The target is the bacterial ribonuclease VapC: MIFVDTSVFMYAVGREHPLRQSARDFLEHSVEARSRLVTSAEVLQELLHAYIPADRITTLDAALTLARSLTEVWSVEEADVVHARTLADRHRALGARDLIHLACCQRRGVTEIKTFDRALASAFG

The starting binder is a nanobody (VHH) of 120 residues: QVQLVESGGGLVQAGGSLRLSCAASGFTYGVPDLAWFRRAPGKEREFVAYIFDILGLYEYTDSVKGRFTISRDHAKNTVSLQMNSLRPEDTAVYYCAKAKYGNRPRYEYWGQGTRVTVSA

Folding the sequences together gives this model.
Amino acid sequence: MIFVDTSVFMYAVGREHPLRQSARDFLEHSVEARSRLVTSAEVLQELLHAYIPADRITTLDAALTLARSLTEVWSVEEADVVHARTLADRHRALGARDLIHLACCQRRGVTEIKTFDRALASAFG
Amino acid sequence: QVQLVESGGGLVQAGGSLRLSCAASGFTYGVPDLAWFRRAPGKEREFVAYIFDILGLYEYTDSVKGRFTISRDHAKNTVSLQMNSLRPEDTAVYYCAKAKYGNRPRYEYWGQGTRVTVSA
């Protein structure tokens, strides 16, 4: 079970970029290998936050469709946010959204992540 | 209500062509992945073709490779199966199917099917 963060979906549906193929290869392999992928409502909210102000609605819809087609999407609970607050003391390099991702995964026993954020990847191990 | 509706079946002579279409509605998100299956008389349902067009993924069973093409018709917002060089053994009821997750092919949604008959 692998948690997939926002950057994977954004690169996969985005403009040509060196990481686009890496993101697409990961998702394609998950179809072929029948990998169990998870994400959270916080990831979906990040997609809204990135694309709505830029008026990139077609890209947003592609990203949301991709995420919902390949991942089980977790609700974010108050307990996840409270746990993220405690993690902030130990993970000073992580921003708040990344702390929520880490907290959601720890509370659900998910120890693997796919991300292009080095600080977040390092926090998983 | 989640619904898959097939169309385009019929009677055709061997060597002919047909184009099947699948319309999907009632899903709470886009439908980037769909499959075609078929059931020949007296046989079990078998996989025919698969599309996941956001990822550019296409798959075919060996017996139809080079003859059948699955595609999305963006103008009609449907998934189509173009069947060329038809053979009598392609005679079957063809079903459109959707898995809940594209990376876990447990097909939970099925159309009622469209009949294809290929005469010798």

The site on the target is largely helical, with one stretch running from Arg24 to Leu37 and another from Asp61 to Glu72. Hydrophobic side chains such as Leu27, Val31, Leu66 and Leu70 lie among charged ones such as Glu28, Arg34 and Arg68. Residues are numbered sequentially along each chain, not by an antibody scheme.

All structures and binding outcomes here come from computation, and none from laboratory measurement. Each step mutates the parent sequence, meaning the best design so far, and is compared with it.

## Step 1: Positions 55 and 104

What does p.Leu55Gly/p.Arg104Asn, in CDR2 and CDR3, do to the design?

The variant underperforms by a wide margin in silico and is dropped. In the parent sequence, Leu55 rests against target Leu27, Glu28 and Leu66, while Arg104 forms a salt bridge with target Glu72. The variant cannot be placed reliably on the target, so its contacts are unknown, and either mutation could be responsible.

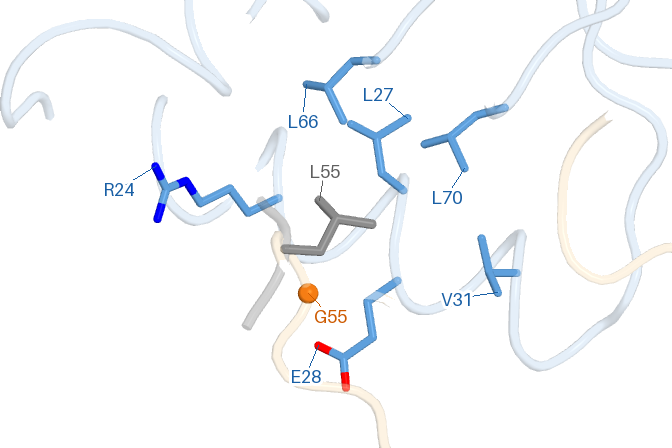
Binder p.Leu55Gly near target Leu27, Glu28 and Leu66, with the old side chain in gray, the new residue in orange and target residues in blue. Each close-up shows one of several predicted models, with close polar atoms joined by dashes; some don't hold up in repeat predictions, and the text doesn't count them.

## Step 2: Position 102

Does adding a methyl group to CDR3 with p.Gly102Ala matter?

Yes: it outperforms in silico and becomes the parent sequence. Both residues form a backbone-to-backbone hydrogen bond with target Ser69. Elsewhere, binder Tyr29 and Asp33 gain hydrogen bonds to target Thr65 and Ser69, respectively, though some packing is lost. Alanine is less flexible than glycine and may steady the loop.

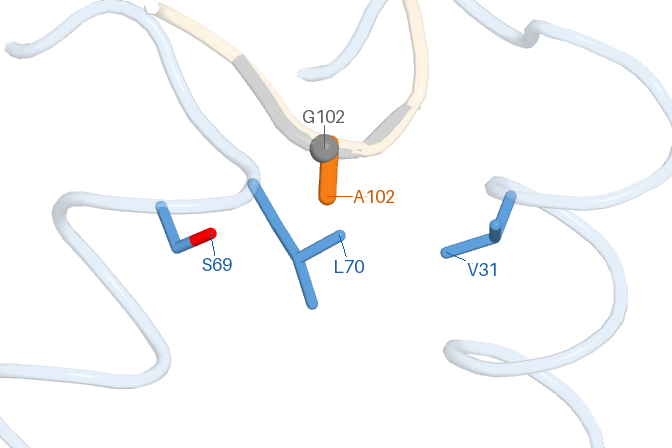
Binder p.Gly102Ala beside target Val31, Ser69 and Leu70.

## Step 3: Position 55

How does exchanging one isomer for another in CDR2, p.Leu55Ile, compare?

It performs about the same in silico, so Leu55 stays. Isoleucine keeps leucine's contacts with target Leu27 and Glu28 but no longer reaches Leu66. This suggests that the position accepts some variation in hydrophobic shape.

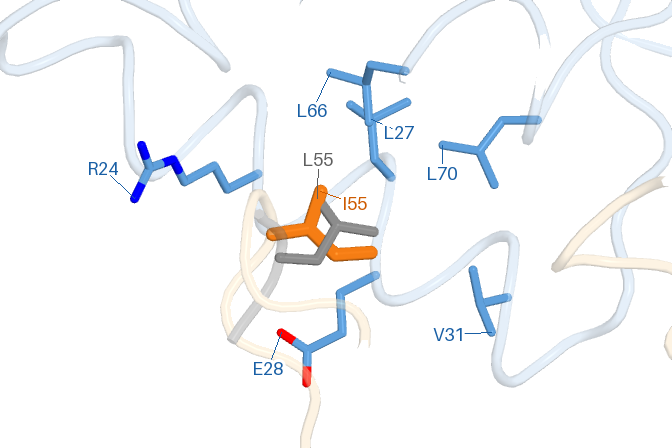
Binder p.Leu55Ile with target Leu27, Glu28 and Leu66.

## Step 4: Positions 57 and 101

What follows from p.Leu57Asn/p.Tyr101Glu, in CDR2 and CDR3?

The pair underperforms severely in silico and is discarded. Binder Leu57 normally lies against target Glu28 and Val31, and binder Tyr101 against target Thr71 and Glu72. No dependable binding arrangement emerges for the variant. Lost hydrophobic surface and a negative charge near target Glu72 are both plausible causes.

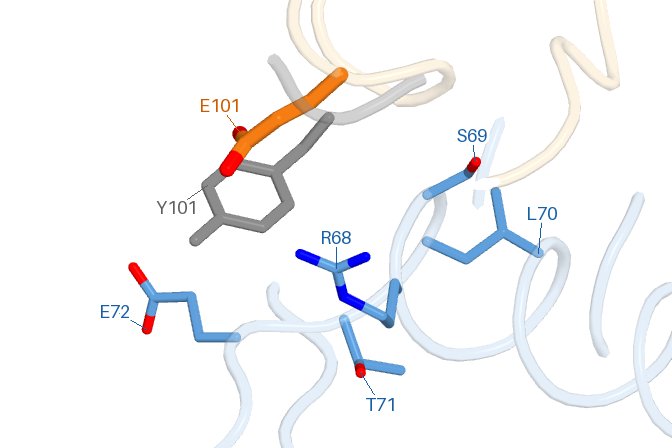
Binder p.Tyr101Glu alongside target Arg68 through Glu72.

## Step 5: Position 31

Does lengthening a binder CDR1 side chain with p.Val31Leu make a difference?

The variant comes out roughly level in silico, and the parent sequence stands. Valine only grazes target Thr65, and leucine finds no lasting contact, which fits a position that contributes little directly.

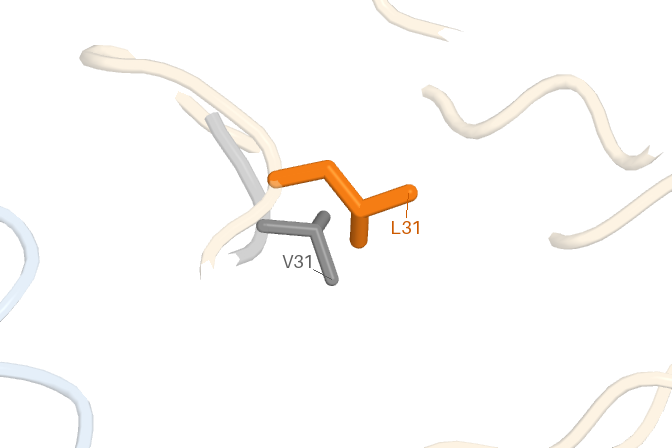
Binder p.Val31Leu, with no target residue near enough to be drawn.

## Step 6: Positions 101 and 102

How does CDR3 respond to p.Tyr101Met/p.Ala102Leu?

In silico the design underperforms, and neither mutation is kept. Methionine touches target Thr71 and Glu72 as tyrosine does. Leucine retains the backbone bond to target Ser69 and adds contact with target Val31, but binder Tyr29 and Pro32 lose their hold on target Thr65. Reshaping CDR3 may disturb CDR1, although the two mutations' effects cannot be separated.

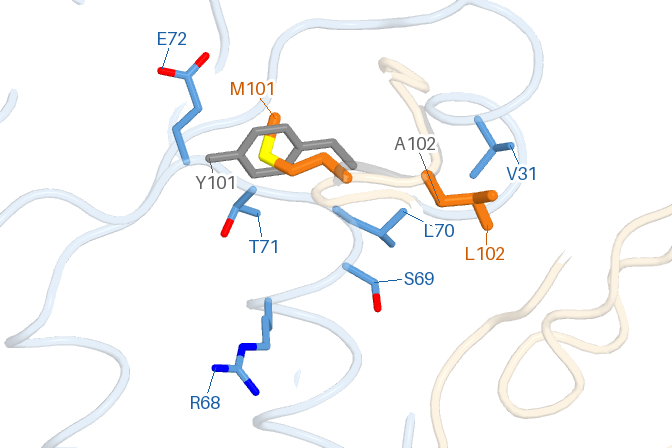
Binder p.Tyr101Met/p.Ala102Leu with target Val31, Ser69, Thr71 and Glu72.

## Step 7: Position 52

What happens when p.Phe52Asn replaces a CDR2 ring with an amide?

The result underperforms heavily in silico, so Phe52 remains. Its ring sits against target Val31, Leu66 and Leu70, bridging both stretches of the site, whereas asparagine makes no stable contact. A small polar group probably leaves this hydrophobic patch poorly covered.

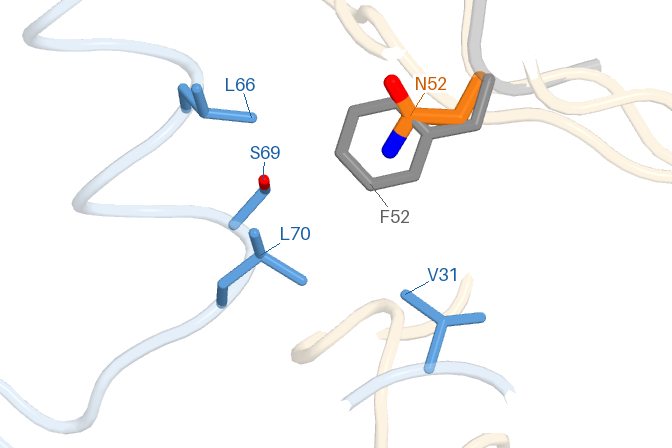
Binder p.Phe52Asn facing target Val31, Leu66 and Leu70.

## Step 8: Positions 30 and 103

Where does p.Gly30His/p.Asn103Thr, in CDR1 and CDR3, rank?

It underperforms the parent sequence in silico and is set aside. Binder position 30 only brushes target Thr65 either way. Threonine preserves asparagine's hydrogen bonds to the backbone of target Ser35 and Leu70, while its packing moves from target Leu70 to Ser30, Val31 and Leu37. The cost may lie elsewhere, as binder Tyr29 and Asp33 lose their hydrogen bonds to the target, but neither mutation can be singled out.

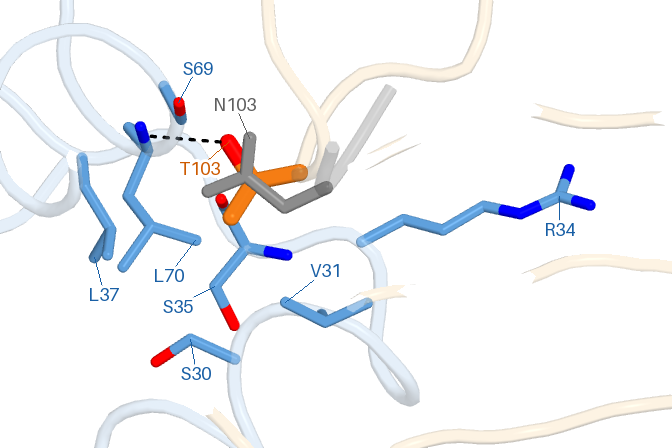
Binder p.Asn103Thr among target Ser30, Val31, Ser35, Leu37 and Leu70.

## Step 9: Position 55

How does a positive charge in CDR2, introduced by p.Leu55Lys, fare?

It greatly underperforms in silico, and leucine is retained. Lysine forms salt bridges with target Asp25 and Glu28 but gives up leucine's contacts with target Leu27 and Leu66. Binder Phe52 also parts from target Leu66. The new charge pairs apparently cannot repay the lost hydrophobic packing.

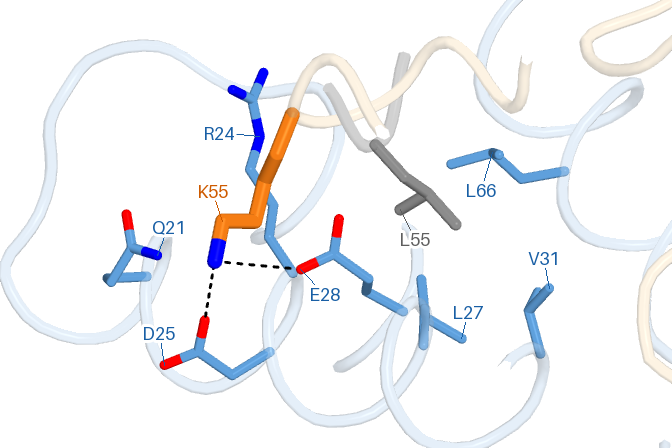
Binder p.Leu55Lys with target Asp25, Leu27, Glu28 and Leu66.

## Step 10: Positions 29 and 99

What is the effect of p.Tyr29Phe/p.Ala99Ser, in CDR1 and CDR3?

This combination outperforms in silico, and both mutations join the parent sequence. Phenylalanine keeps tyrosine's contacts with target Leu64, Thr65 and Arg68 and adds Asp61. Binder position 99 has no persistent contact before or after. The ring may sit more snugly without its hydroxyl, but serine could also act indirectly through the loop.

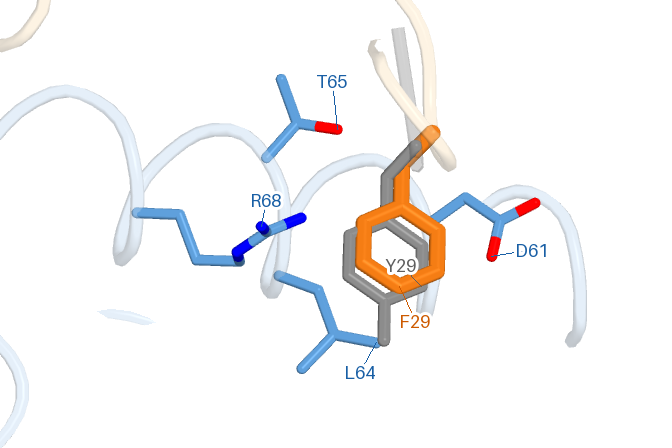
Binder p.Tyr29Phe against target Asp61, Leu64, Thr65 and Arg68.

## Step 11: Positions 28 and 101

What comes of p.Thr28Ile/p.Tyr101Ser, in CDR1 and CDR3?

The variant underperforms in silico and is not carried forward. Isoleucine loses threonine's faint contact with target Arg68. Serine only skims target Ser69, abandoning tyrosine's packing against target Thr71 and Glu72, and binder Arg104 loses its salt bridge. Removing the ring seems the likelier cause, though it is not tested alone.

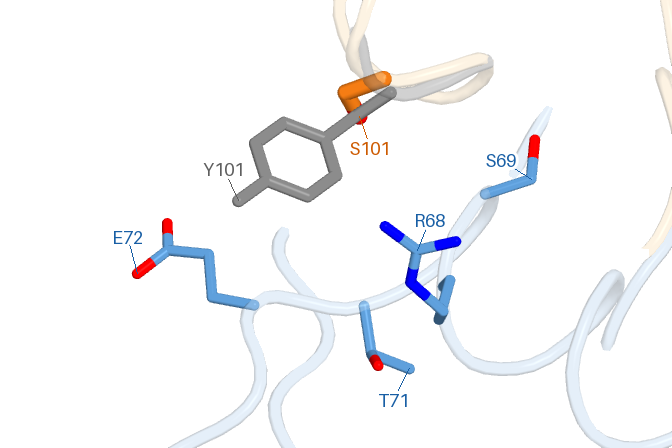
Binder p.Tyr101Ser near target Ser69, Thr71 and Glu72.

## Step 12: Position 103

How does the design take to p.Asn103Arg, which puts a long, charged side chain in CDR3?

It underperforms sharply in silico, leaving the parent sequence unchanged. Arginine still touches target Val31 but lacks asparagine's hydrogen bonds to the backbone of target Ser35 and Leu70. It also lies close to target Arg34, so repulsion probably compounds the loss.

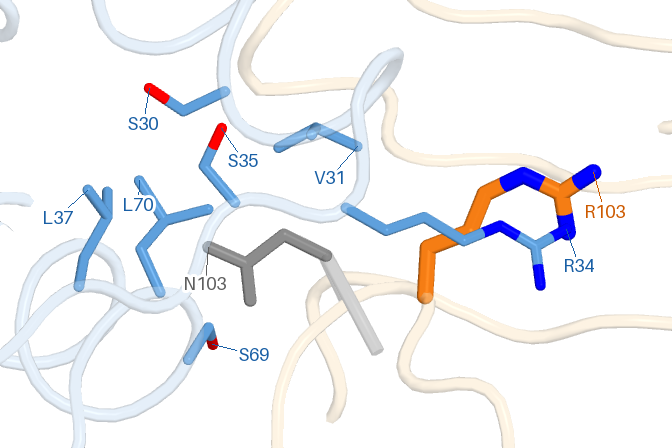
Binder p.Asn103Arg with target Val31, Arg34, Ser35 and Leu70.

## Step 13: Position 103

What does p.Asn103Gln, which extends the CDR3 amide by one carbon, do?

Glutamine outperforms asparagine in silico and is adopted. It keeps the hydrogen bond to the backbone of target Leu70, trades the one to target Ser35 for one to Ser30, and adds packing against target Arg34. A longer, neutral amide seems to reach these partners without arginine's repulsion.

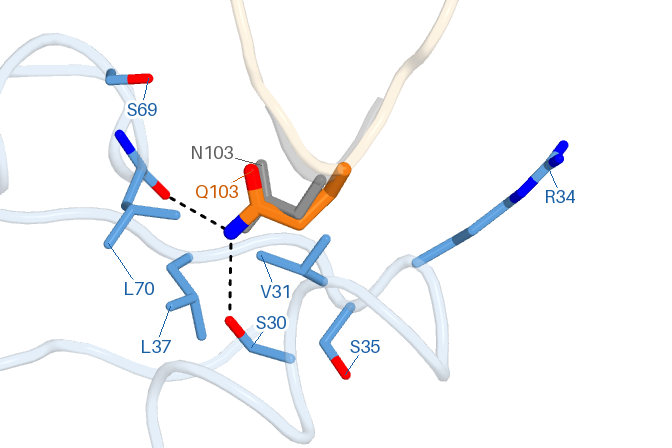
Binder p.Asn103Gln with target Ser30, Arg34, Ser35 and Leu70.

## Step 14: Positions 57 and 105

How does p.Leu57Ile/p.Pro105Asp, in CDR2 and CDR3, measure up?

By a large margin it underperforms in silico, and the pair is dropped. Isoleucine keeps contact with target Glu28 but loses target Val31 and Glu32. Aspartate replaces proline's packing against target Arg34 with a salt bridge. Losing proline's rigidity may unsettle CDR3, although the thinner packing in CDR2 could contribute too.

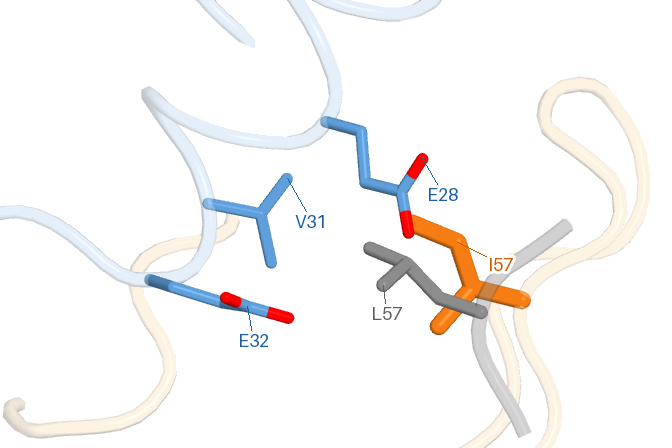
Binder p.Leu57Ile beside target Glu28, Val31 and Glu32.

## Step 15: Positions 30 and 50

What results from p.Gly30Leu/p.Tyr50Phe, in CDR1 and CDR2?

The design underperforms in silico, so both original residues stay. Leucine, like glycine, hardly reaches target Thr65, while phenylalanine meets target Val31 more fully than tyrosine does. However, CDR1 loses contacts with target Asp61 and Ser69. That loop may need glycine's backbone freedom, which would also fit step 8, but neither step isolates it.

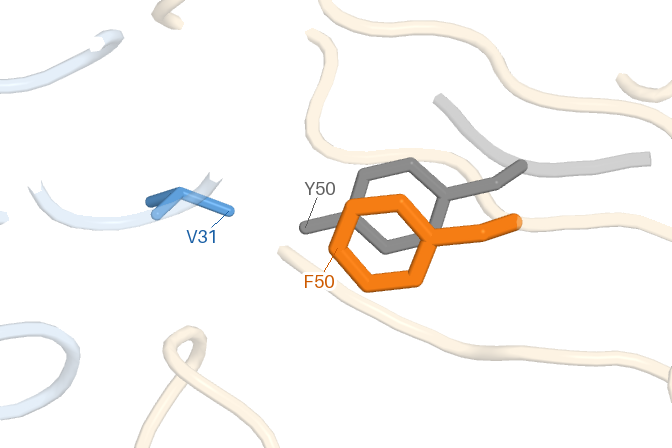
Binder p.Tyr50Phe next to target Val31.

## Step 16: Positions 28 and 29

Does the CDR1 pair p.Thr28Ala/p.Phe29Tyr shift the ranking?

No, it roughly matches the parent sequence in silico and is not adopted. Alanine settles against target Arg68, which threonine only grazes. Tyrosine holds target Leu64, Thr65 and Arg68 but loses Asp61. Either ring appears workable, or small opposing effects may cancel.

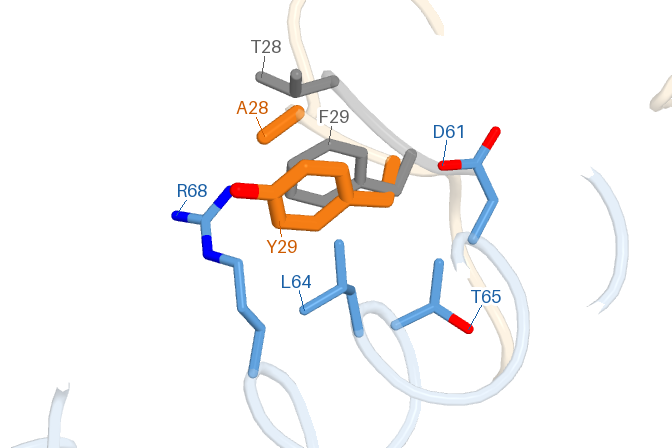
Binder p.Thr28Ala/p.Phe29Tyr with target Asp61, Leu64, Thr65 and Arg68.

## Step 17: Positions 32 and 57

Where does p.Pro32Leu/p.Leu57Ile, in CDR1 and CDR2, leave the design?

It outperforms in silico, and both mutations enter the parent sequence. Binder Leu32 keeps proline's contact with target Thr65 and exchanges target Ser69 for the hydrophobic Leu66. Binder Ile57 holds target Glu28 and Val31 while losing Glu32. The new leucine-to-leucine packing is a plausible benefit, but the result belongs to the pair.

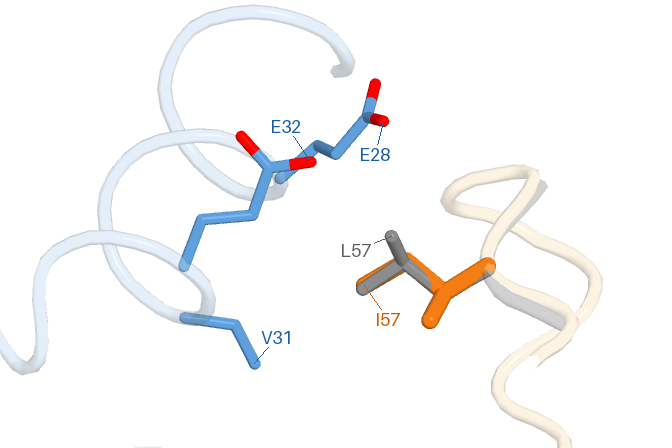
Binder p.Leu57Ile near target Glu28, Val31 and Glu32.

## Step 18: Positions 32 and 104

How does p.Leu32Pro/p.Arg104Ser, in CDR1 and CDR3, perform?

The variant underperforms steeply in silico and is discarded. Proline returns from target Leu66 to Ser69. Serine only brushes target Arg34 and forfeits arginine's salt bridge with target Glu72, though it removes a like charge near target Arg36. Since earlier parent sequences tolerate proline, the lost salt bridge probably matters, but both mutations may contribute.

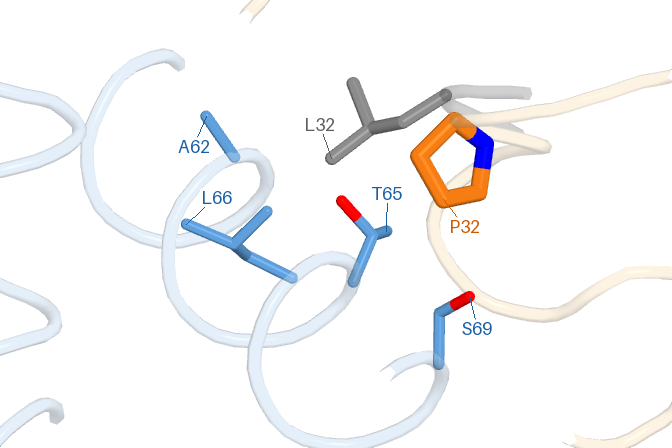
Binder p.Leu32Pro with target Ala62, Thr65, Leu66 and Ser69.

## The design and its target

The best design overall is that of step 17, which far outperforms the starting binder in silico. It carries p.Tyr29Phe/p.Pro32Leu/p.Leu57Ile/p.Ala99Ser/p.Gly102Ala/p.Asn103Gln.

Its sequence is: QVQLVESGGGLVQAGGSLRLSCAASGFTFGVLDLAWFRRAPGKEREFVAYIFDILGIYEYTDSVKGRFTISRDHAKNTVSLQMNSLRPEDTAVYYCAKSKYAQRPRYEYWGQGTRVTVSA

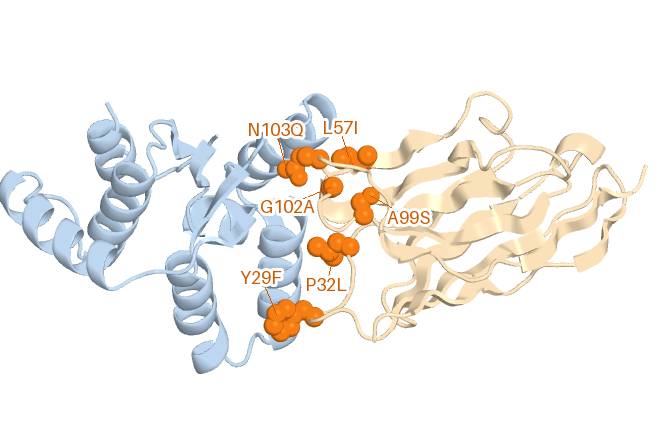
The whole final complex, with the target in pale blue, the binder in pale orange and side chains that differ from the start as orange spheres.

The predictions favor hydrophobic coverage of the target's helices. In CDR2, that means Phe52 over target Leu66 and Leu70, with leucine or isoleucine at binder positions 55 and 57 along target Leu27, Glu28 and Val31. In CDR1, they favor an aromatic ring at position 29 against target Leu64 and Arg68, and leucine at position 32 beside target Leu66, though both preferences rest on paired mutations.

In CDR3, the predictions favor alanine at position 102, its backbone bonded to target Ser69, and a neutral amide at 103, preferably glutamine, to hydrogen-bond with target Ser30 and Leu70. Paired mutations also support keeping binder Tyr101 and Arg104 against target Glu72, binder Pro105 against target Arg34, and glycine at binder position 30.

For predicted binding, the clearest things to avoid are a small polar residue at binder position 52 and a positive charge at 55 or 103. Trading established packing for a new salt bridge is also disfavored wherever it occurs in this series.